Q: The target is a Fur family transcriptional regulator from Bacteria, possibly one domain of it.
Target: MTEKAILLDSLRKAGLRLTPQRQAICELLAESREHPTAAMIYETLKPRFPSLSLATVYNTLEVLVRLGAVNVLGNAGDGMAHYDADTDPHINLACVSCHKIVDFPSQYVQFLDEEISATSGYRVLGARVLYYGLCPECQQKTSIARKEPDYDHRGNNA
Starting binder: GRFDEIKRLAEELEPESAAKVRQFFDDAHDLEREDGSRSALLSGARFLIHSPEAFVFFGVPDEEEQERYREAARRAYRRILAQ

Backbone model:
């Protein structure tokens, strides 16, 4: 079963008709390696569907999230909701300096899910693991950057 | 209309921006008729309440003005739920 087929099945279960516009939204989500916002999906599809509305995009996304077919990634520092159709457990890394979010491949997330299922009796339907840190570029900038010694504040008032 | 307050606020915007606001909520209403549920109306209100992206799309850069829209959207959300 393809990711697109899973998304379409979720819309059908929610009682939504599978219009060409909703199918295109699911296709974009299933094929995207980016974490698009509702506006990004709208702008991408609008040329193909001149009658597409942002309300349709947002409503479709909310249904998919409610049914667990799509995850909402948190604020990447930009204040916007980003959507991820890869609901298999994986790791995201957020840089606290530049706010980029990247995927990090790790087999340990799958292992953790299997352990939780085996020991808790839960059927694990998903997981989200988000690490915060400094990306290599921001580490390099920090280690290269020079700051003036803080003589006035530390030496005078301790 | 359930979004009349929001549409009235939008009359203060540039014509293109006002048209975007009106169209968004008219479309939410059309989706309600199509799908037979108020899900689209609630989603429309939540878009203004929880998504700063909405204000980029509608062209409302001023934070105090954005809050007026959010409060109007919260009122609309409560009214829709009460039905």
């Amino acid at each position: 079963m393809t990711e697109k087929a899973i998304l379409l099945d979720s819309l059908r279960k929610a009682g939504l008709r599978l219009t060409p516009q909703r199918q295109a939204i699911c296709e974009l989500l299933a094929e995207s390696r980016e974490h698009p916002t509702a506006a990004m999906i709208y702008e991408t599809l609008k040329p193909r569907f001149p009658s597409l509305s942002l309300a349709t995009v947002y409503n479709t996304l909310e249904v998919l999230v409610r049914l667990g077919a799509v995850n909402v990634l948190g604020n990447a520092g930009d204040g916007m909701a980003h959507y991820d159709a890869d609901t298999d457990p994986h790791i995201n890394l957020a840089c606290v300096s530049c706010h980029k979010i990247v995927d990090f491949p790790s087999q340990y997330v799958q292992f953790l899910d299997e352990e939780i299922s085996a020991t808790s009796g839960y059927r694990v339907l998903g997981a989200r693991v988000l690490y915060y840190g400094l990306c290599p570029e921001c580490q390099q900038k920090t280690s290269i950057a020079r700051k003036e010694p803080d003589y006035d504040h530390r030496g005078n008032n301790a | 209309g359930r979004f009349d307050e929001i549409k009235r606020l939008a009359e203060e915007l540039e014509p293109e921006s006002a048209a975007k606001v009106r169209q968004f909520f008219d479309d939410a209403h059309d989706l309600e008729r199509e799908d037979g549920s108020r899900s689209a109306l609630l989603s429309g209100a939540r878009f203004l309440i929880h998504s700063p992206e909405a204000f980029v799309f509608f062209g409302v850069p001023d934070e105090e003005e954005q809050e007026r829209y959010r409060e109007a959207a919260r009122r609309a959300y409560r009214r829709i739920l009460a039905q």
Structures and binding effects alike are computed by a prediction model, not measured. The first design is Ser39→Asp/Arg46→Leu, both on the binder's helix 3. What do the old residues touch, and what follows?

A: Ser39 only grazes the target's Asn59 and Arg66. Arg46 does more: it packs against Glu62 and forms a salt bridge with it, while sitting near the like charge of Arg66. With both changes, computed binding goes down sharply, and the model no longer places the binder with confidence, so there are no new contacts to read. Losing the salt bridge may cost something, but leucine also removes a charge clash, so the contacts leave the cause open. The parent sequence stays as it was.

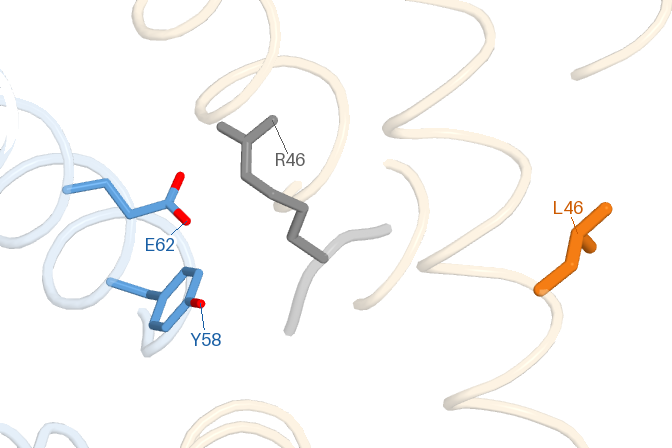
Arg46→Leu laid onto the earlier design's pose, with the old side chain gray, the new one orange, and target residues Tyr58 and Glu62 blue. Here and below, any dashes link polar atoms that lie close in one sampled model; only those that persist from model to model count as bonds in the text.

Q: Next is Ser39→Asp/Ser51→Asp. Ser39 has its light contact with Asn59 and Arg66; Ser51 lies in a loop with no steady contact. Does a pair of acids help?

A: Computed binding goes down, though less drastically than in the previous design. Again no reliable placement comes out. An acid near the target's Arg66 looks sensible on charge alone, and Ser51 has no contact to lose, so the contacts don't explain this result. Neither change is kept.

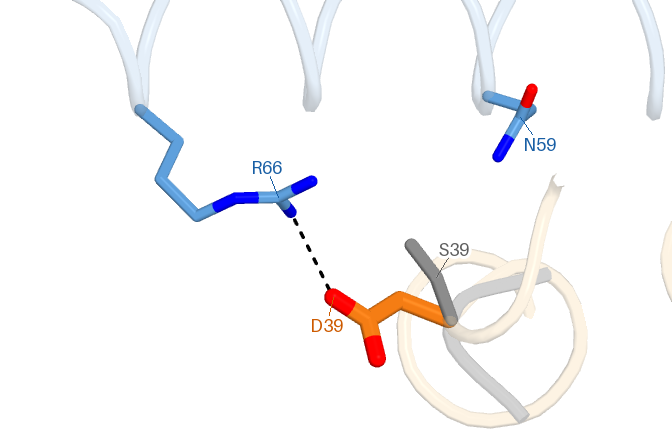
Ser39→Asp, shown with target residues Asn59 and Arg66.

Q: What about Phe24→Tyr/Ser43→Ala? Phe24, on helix 2, packs against the target's Leu54 and Ala55. Ser43, on helix 3, packs on Tyr58 and Asn59 and hydrogen-bonds to Asn59 and Glu62.

A: There is a large drop in computed binding, and the pose becomes uncertain. A likely contributor is Ala43, whose side chain cannot form the hydrogen bonds that serine made. The tyrosine came along with it, so its share is unknown. The parent sequence is unchanged.

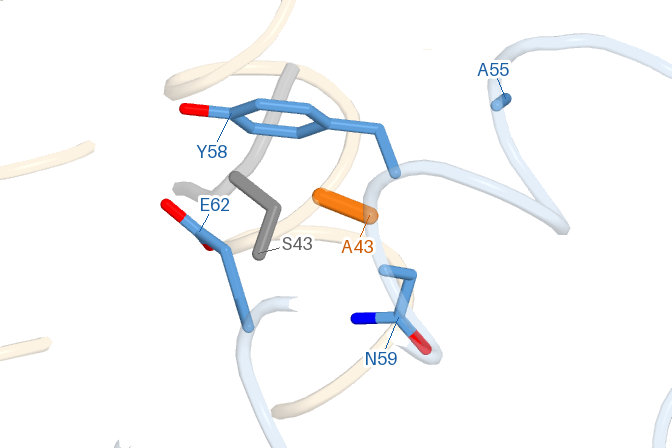
Ser43→Ala laid onto the earlier design's pose, with target residues Ala55, Tyr58, Asn59 and Glu62.

Q: Phe24→Tyr also appears with Glu53→His. Glu53 is on helix 4 and packs on the target's Met80. Is the tyrosine better tolerated here?

A: No: computed binding goes down steeply, and no dependable contacts remain to compare. Tyr24 would bring a polar hydroxyl to a spot where phenylalanine meets the apolar Leu54 and Ala55, which may suit it poorly. The histidine could matter just as much. Both changes are dropped.

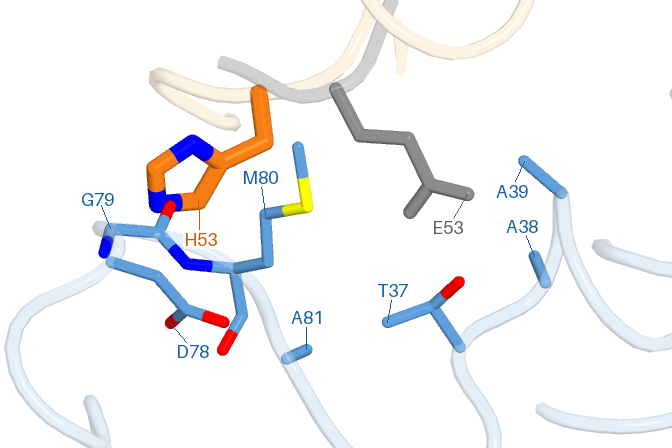
Glu53→His laid onto the earlier design's pose, with target residues Thr37, Ala38, Ala39, Asp78, Gly79, Met80 and Ala81.

Q: Consider Asp27→Ser/Phe57→Tyr. Asp27, on helix 2, packs on the target's Ser53, and Phe57, on helix 4, packs on Leu54.

A: The model puts this design far below the parent sequence in computed binding, without a trustworthy pose. Tyrosine keeps the aromatic ring but adds a polar group facing Leu54, a possible penalty. Asp27 changed at the same time, so the loss can't be assigned. Phe57 and Asp27 both stay.

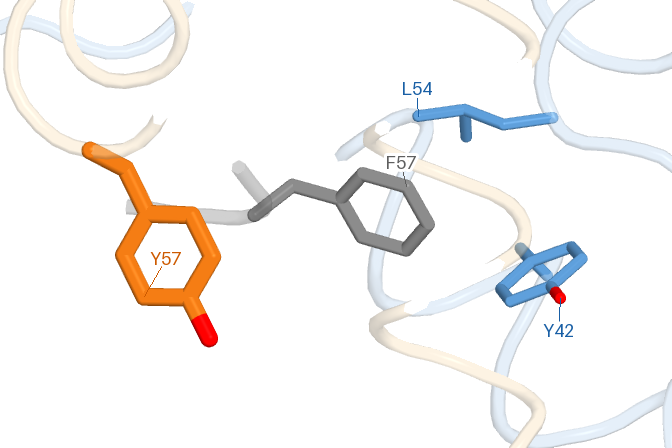
Phe57→Tyr laid onto the earlier design's pose, with target residues Tyr42 and Leu54.

Q: Now Asp35→Ser/Ala45→Leu. Asp35, on helix 2, holds a salt bridge with the target's Arg22. Ala45, on helix 3, has no steady contact. What happens?

A: Computed binding goes down, by a moderate margin, and the interface is no longer confidently predicted. Serine has no charge to offer Arg22, so the missing salt bridge is a reasonable suspect. Leu45 adds bulk away from any steady contact, and its effect isn't separated. The parent sequence carries on unaltered.

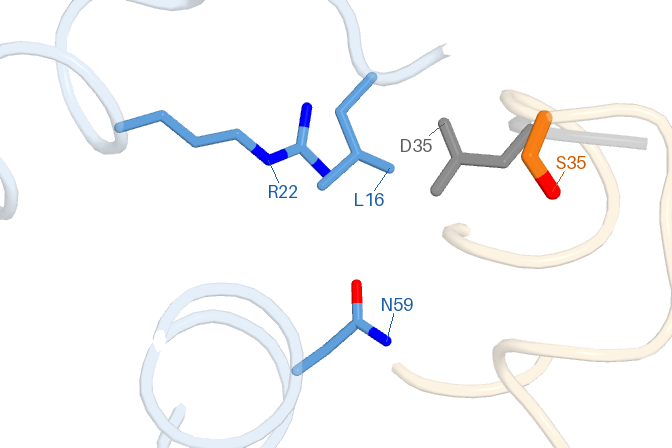
Asp35→Ser, shown with target residues Leu16, Arg22 and Asn59.

Q: Two larger aromatics come next: Leu31→Trp/Phe47→Trp. Leu31, on helix 2, packs on the target's Ala55 and Thr56; Phe47, on helix 3, packs on Leu54 and Tyr58.

A: Computed binding goes down by a wide margin, and the old packing can't be recovered from the prediction. Both positions already meet the target snugly enough to register as packing, so the extra size of tryptophan may not fit at one or both. The design doesn't say which. Neither is carried forward.

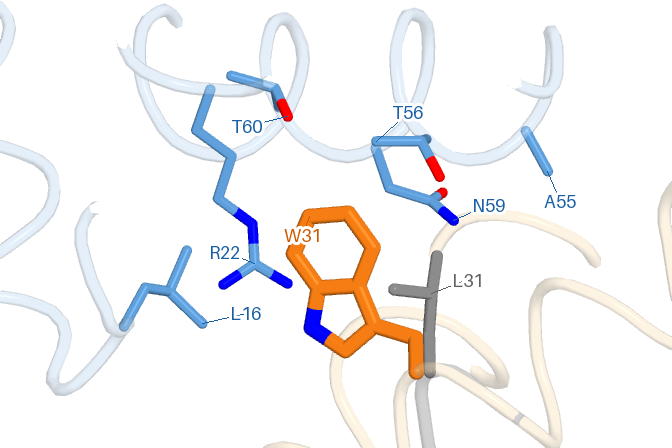
Leu31→Trp, shown with target residues Leu16, Arg22, Ala55, Thr56, Asn59 and Thr60.

Q: And the opposite direction at that site, Asp27→Ser/Leu31→Gly? Asp27 still packs on Ser53, and Leu31 on Ala55 and Thr56.

A: This also brings a severe fall in computed binding and no settled pose. Glycine has no side chain with which to replace leucine's packing, which probably hurts. Asp27→Ser is again part of a pair, so its own effect stays hidden. The parent sequence remains the starting one.

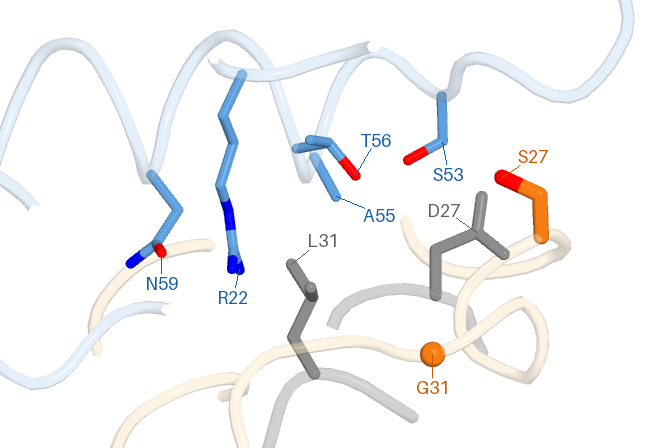
Asp27→Ser/Leu31→Gly laid onto the earlier design's pose, with target residues Arg22, Ser53, Ala55, Thr56 and Asn59.

Q: Ser39→Asp returns, this time with Phe57→Trp. Ser39 grazes Asn59 and Arg66, while Phe57 packs on Leu54. Does the partner matter?

A: Here computed binding goes up strongly, and the pose is confident. Asp39 hydrogen-bonds to the target's Asn59 and forms a salt bridge with Arg66. Trp57 packs on Ala39 and Tyr42 as well as Leu54, and the unchanged Leu31 now also packs on Asn59. The new charge pairing and the wider aromatic surface both plausibly help, but the design doesn't divide the credit. Both changes enter the parent sequence.

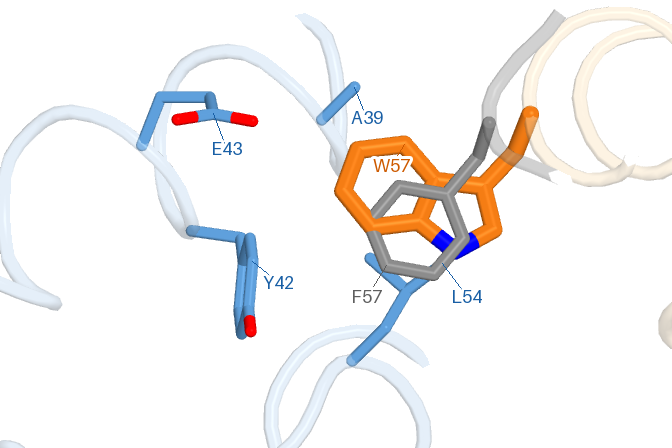
Phe57→Trp, shown with target residues Ala39, Tyr42, Glu43 and Leu54.

Q: From that new parent sequence, take Glu34→Lys/Phe47→Tyr. Glu34, on helix 2, now makes only slight contact with the target's Arg17. Phe47 still packs on Leu54 and Tyr58.

A: Computed binding goes down heavily, and confidence in the placement disappears. Lysine would set a positive charge near the positive Arg17, an unfavorable pairing that may contribute. Tyr47 could share the blame. Both positions revert to the parent's residues.

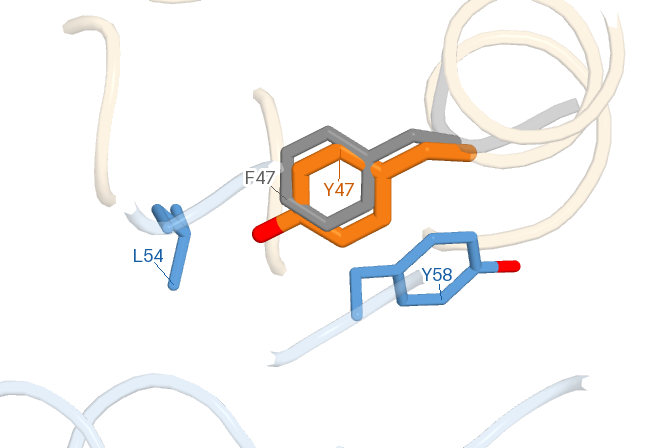
Phe47→Tyr laid onto the earlier design's pose, with target residues Leu54 and Tyr58.

Q: Arg46→Leu comes back alongside Glu14→Pro. Glu14 is in a loop with no steady contact. Arg46 has its packing and salt bridge with Glu62, and its like charge near Arg66.

A: This time computed binding goes up clearly. Leu46 keeps the packing on Glu62 but gives up the salt bridge, and Pro14 still touches nothing steadily. Elsewhere, the binder's Glu53 gains a hydrogen bond to the target's Thr37. Relief from the charge clash with Arg66 may offset the lost salt bridge, though the proline could also be responsible. Both changes are carried forward, on top of Asp39 and Trp57.

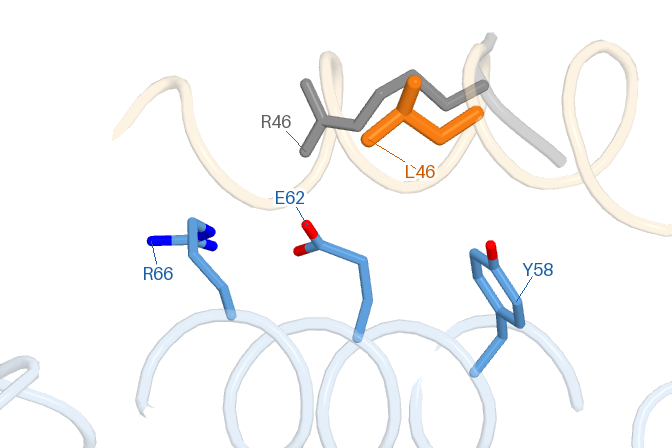
Arg46→Leu, shown with target residues Tyr58, Glu62 and Arg66.

Q: Next, Ala40→Leu/Glu53→Gln. Ala40, on helix 3, lightly meets the target's Asn59. Glu53 now hydrogen-bonds to Thr37 and to the backbone of Ala38 and Ala39, and packs on Ala38, Ala39 and Met80.

A: The result is a large decrease in computed binding, with no interface the model trusts. Glutamine is close in size to glutamate and can still hydrogen-bond, so the contacts alone don't account for the size of the fall. Leu40's added bulk is another candidate. The parent sequence keeps Ala40 and Glu53.

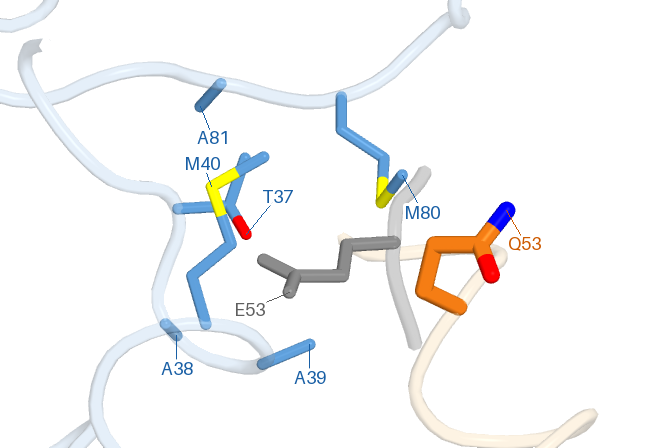
Glu53→Gln, shown with target residues Thr37, Ala38, Ala39, Met40, Met80 and Ala81.

Q: What does Asp35→Gln/Ser43→Trp do? Asp35 pairs with the target's Arg22, and Ser43 hydrogen-bonds to Asn59 and Glu62 while packing on Asn59.

A: Computed binding goes down a great deal, and the modelled pose can't be relied on. Tryptophan is far larger than serine and may not fit where the small residue sat. Glutamine also loses the charge that paired with Arg22, so two plausible costs overlap. Neither change is retained.

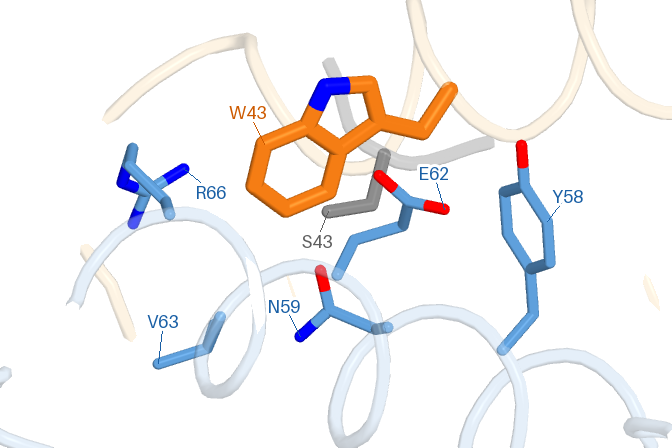
Ser43→Trp, shown with target residues Tyr58, Asn59, Glu62, Val63 and Arg66.

Q: Then Glu34→Lys/Glu53→Leu. Glu34 lightly touches Arg17; Glu53 has its hydrogen bonds to Thr37 and the backbone of Ala38 and Ala39, plus packing on both alanines and Met80.

A: Once more the prediction loses its grip on the pose, and computed binding goes down markedly. Leucine could still pack, but its side chain can't form glutamate's hydrogen bonds, a likely cost. Lys34 may add to it. The parent sequence is untouched.

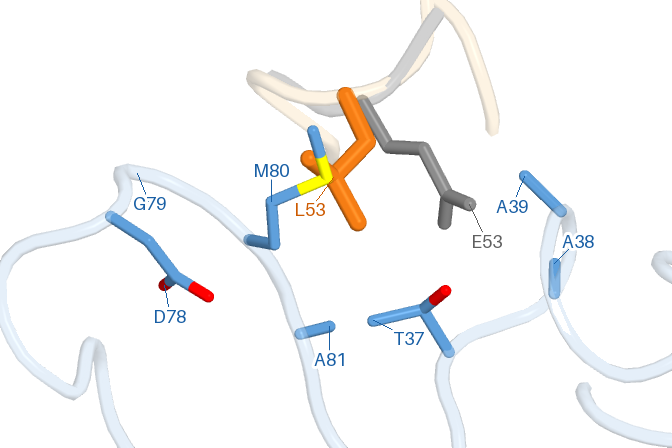
Glu53→Leu laid onto the earlier design's pose, with target residues Thr37, Ala38, Ala39, Asp78, Gly79, Met80 and Ala81.

Q: How about Leu31→Asp/Phe47→Trp? In this parent sequence Leu31 packs on the target's Thr56 and Asn59, and Phe47 on Leu54 and Tyr58.

A: Far weaker binding is predicted, and no firm contacts survive. Aspartate swaps an apolar side chain for a shorter, charged one, which probably packs less well. Trp47 has now been part of two losing pairs, but never alone. Leu31 and Phe47 remain.

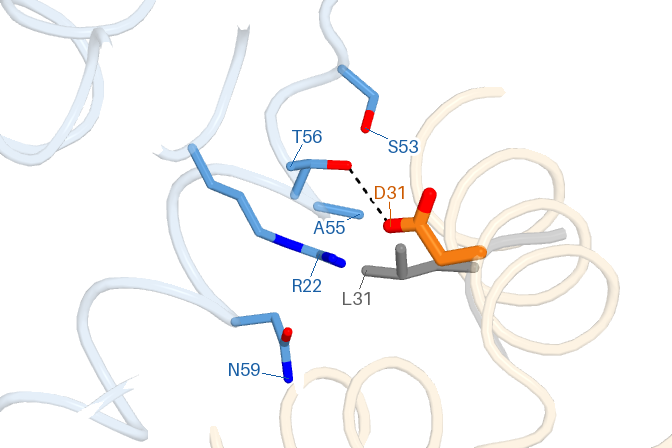
Leu31→Asp, shown with target residues Arg22, Ser53, Ala55, Thr56 and Asn59.

Q: Asp39→Gln/Ala45→Leu revisits an earlier gain. Asp39 hydrogen-bonds to the target's Asn59 and forms a salt bridge with Arg66, though it also lies near the like-charged Glu62. Ala45 has no steady contact.

A: Computed binding goes down strongly, and the placement is lost. Glutamine would ease the repulsion from Glu62, but it can't pair by charge with Arg66; that loss may weigh more. Leu45 is changed too, so this remains tentative. Asp39 and Ala45 stay.

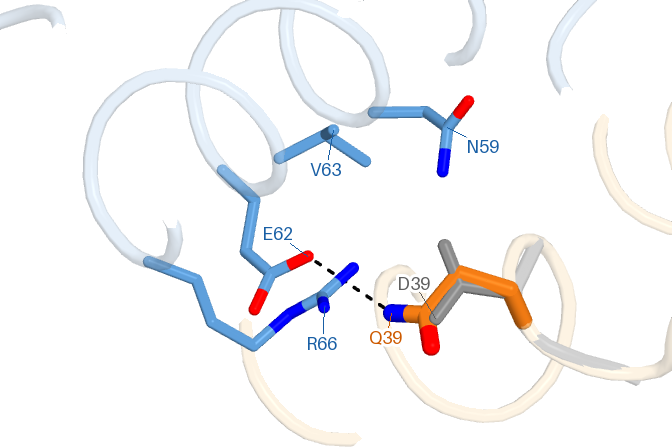
Asp39→Gln, shown with target residues Asn59, Glu62, Val63 and Arg66.

Q: Arg2→Tyr/Glu32→Ala changes a loop residue and a helix 2 residue, neither with a steady target contact. Can that matter?

A: It does in the prediction: computed binding goes up by a clear margin. Yet Tyr2 and Ala32 don't touch the target steadily either, so the contacts offer no explanation, and the two effects can't be told apart. Both changes join the parent sequence.

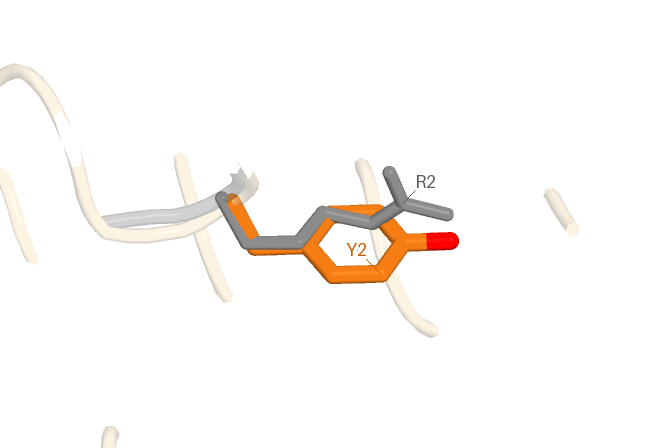
Arg2→Tyr, with no target residue close enough to be drawn.

Q: Last, Ser43→His/Trp57→Asn. Ser43 hydrogen-bonds to Asn59 and Glu62 and packs on Asn59. Trp57 packs on Ala39, Tyr42 and Leu54.

A: Computed binding goes down drastically, and the model finds no convincing pose. Asparagine is small and polar, so it would be expected to give up much of tryptophan's packing. His43 may contribute as well. Neither is kept, which leaves the Arg2→Tyr/Glu32→Ala design as the overall best. It also carries Ser39→Asp, Phe57→Trp, Glu14→Pro and Arg46→Leu, and its computed binding is far above that of the starting binder.

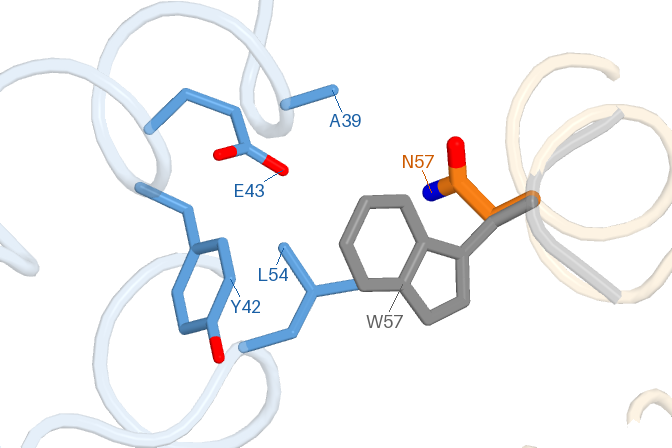
Trp57→Asn laid onto the earlier design's pose, with target residues Ala39, Tyr42, Glu43 and Leu54.

Q: What is its full sequence?

A: Here it is, with all the carried changes in place.
Best design: GYFDEIKRLAEELPPESAAKVRQFFDDAHDLAREDGSRDALLSGALFLIHSPEAFVWFGVPDEEEQERYREAARRAYRRILAQ

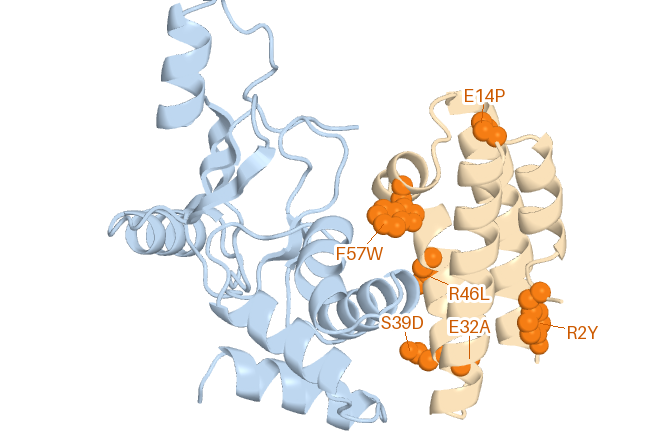
The whole final complex, target pale blue and binder pale orange, with side chains that differ from the start as orange spheres.

Q: So what does this target want from a binder?

A: The predictions favor an apolar core ringed by well-placed acids. Phe24, Leu31, Phe47 and Trp57 form that core, meeting the target around Leu54, Ala55, Thr56, Tyr58 and Asn59, with Trp57 reaching Ala39 and Tyr42. Position 57 appears to accept a broad aromatic; tyrosine and asparagine there appear only in losing pairs. At 31, keep leucine: tryptophan, glycine and aspartate all coincide with losses. At 24 and 47, phenylalanine is the safer choice.

Around the core, acids suit the target's arginines: Asp35 faces Arg17 and Arg22, and Asp39 faces Arg66. Avoid neutral replacements at both, and avoid lysine at 34, near Arg17. Glu53 should stay an acid that can hydrogen-bond to the backbone of Ala38 and Ala39. Position 43 favors a small side chain that can hydrogen-bond, as serine does with Asn59 and Glu62; alanine, histidine and tryptophan all accompany losses. Asp27, beside Ser53, is also best left alone.

Some lessons depend on context. Asp39 and Leu46 each appear in both losing and winning designs, so their partners matter. Every design here changes two residues, so these are leanings rather than isolated effects, and the gain with Tyr2 and Ala32 shows that contacts don't explain everything the model rewards.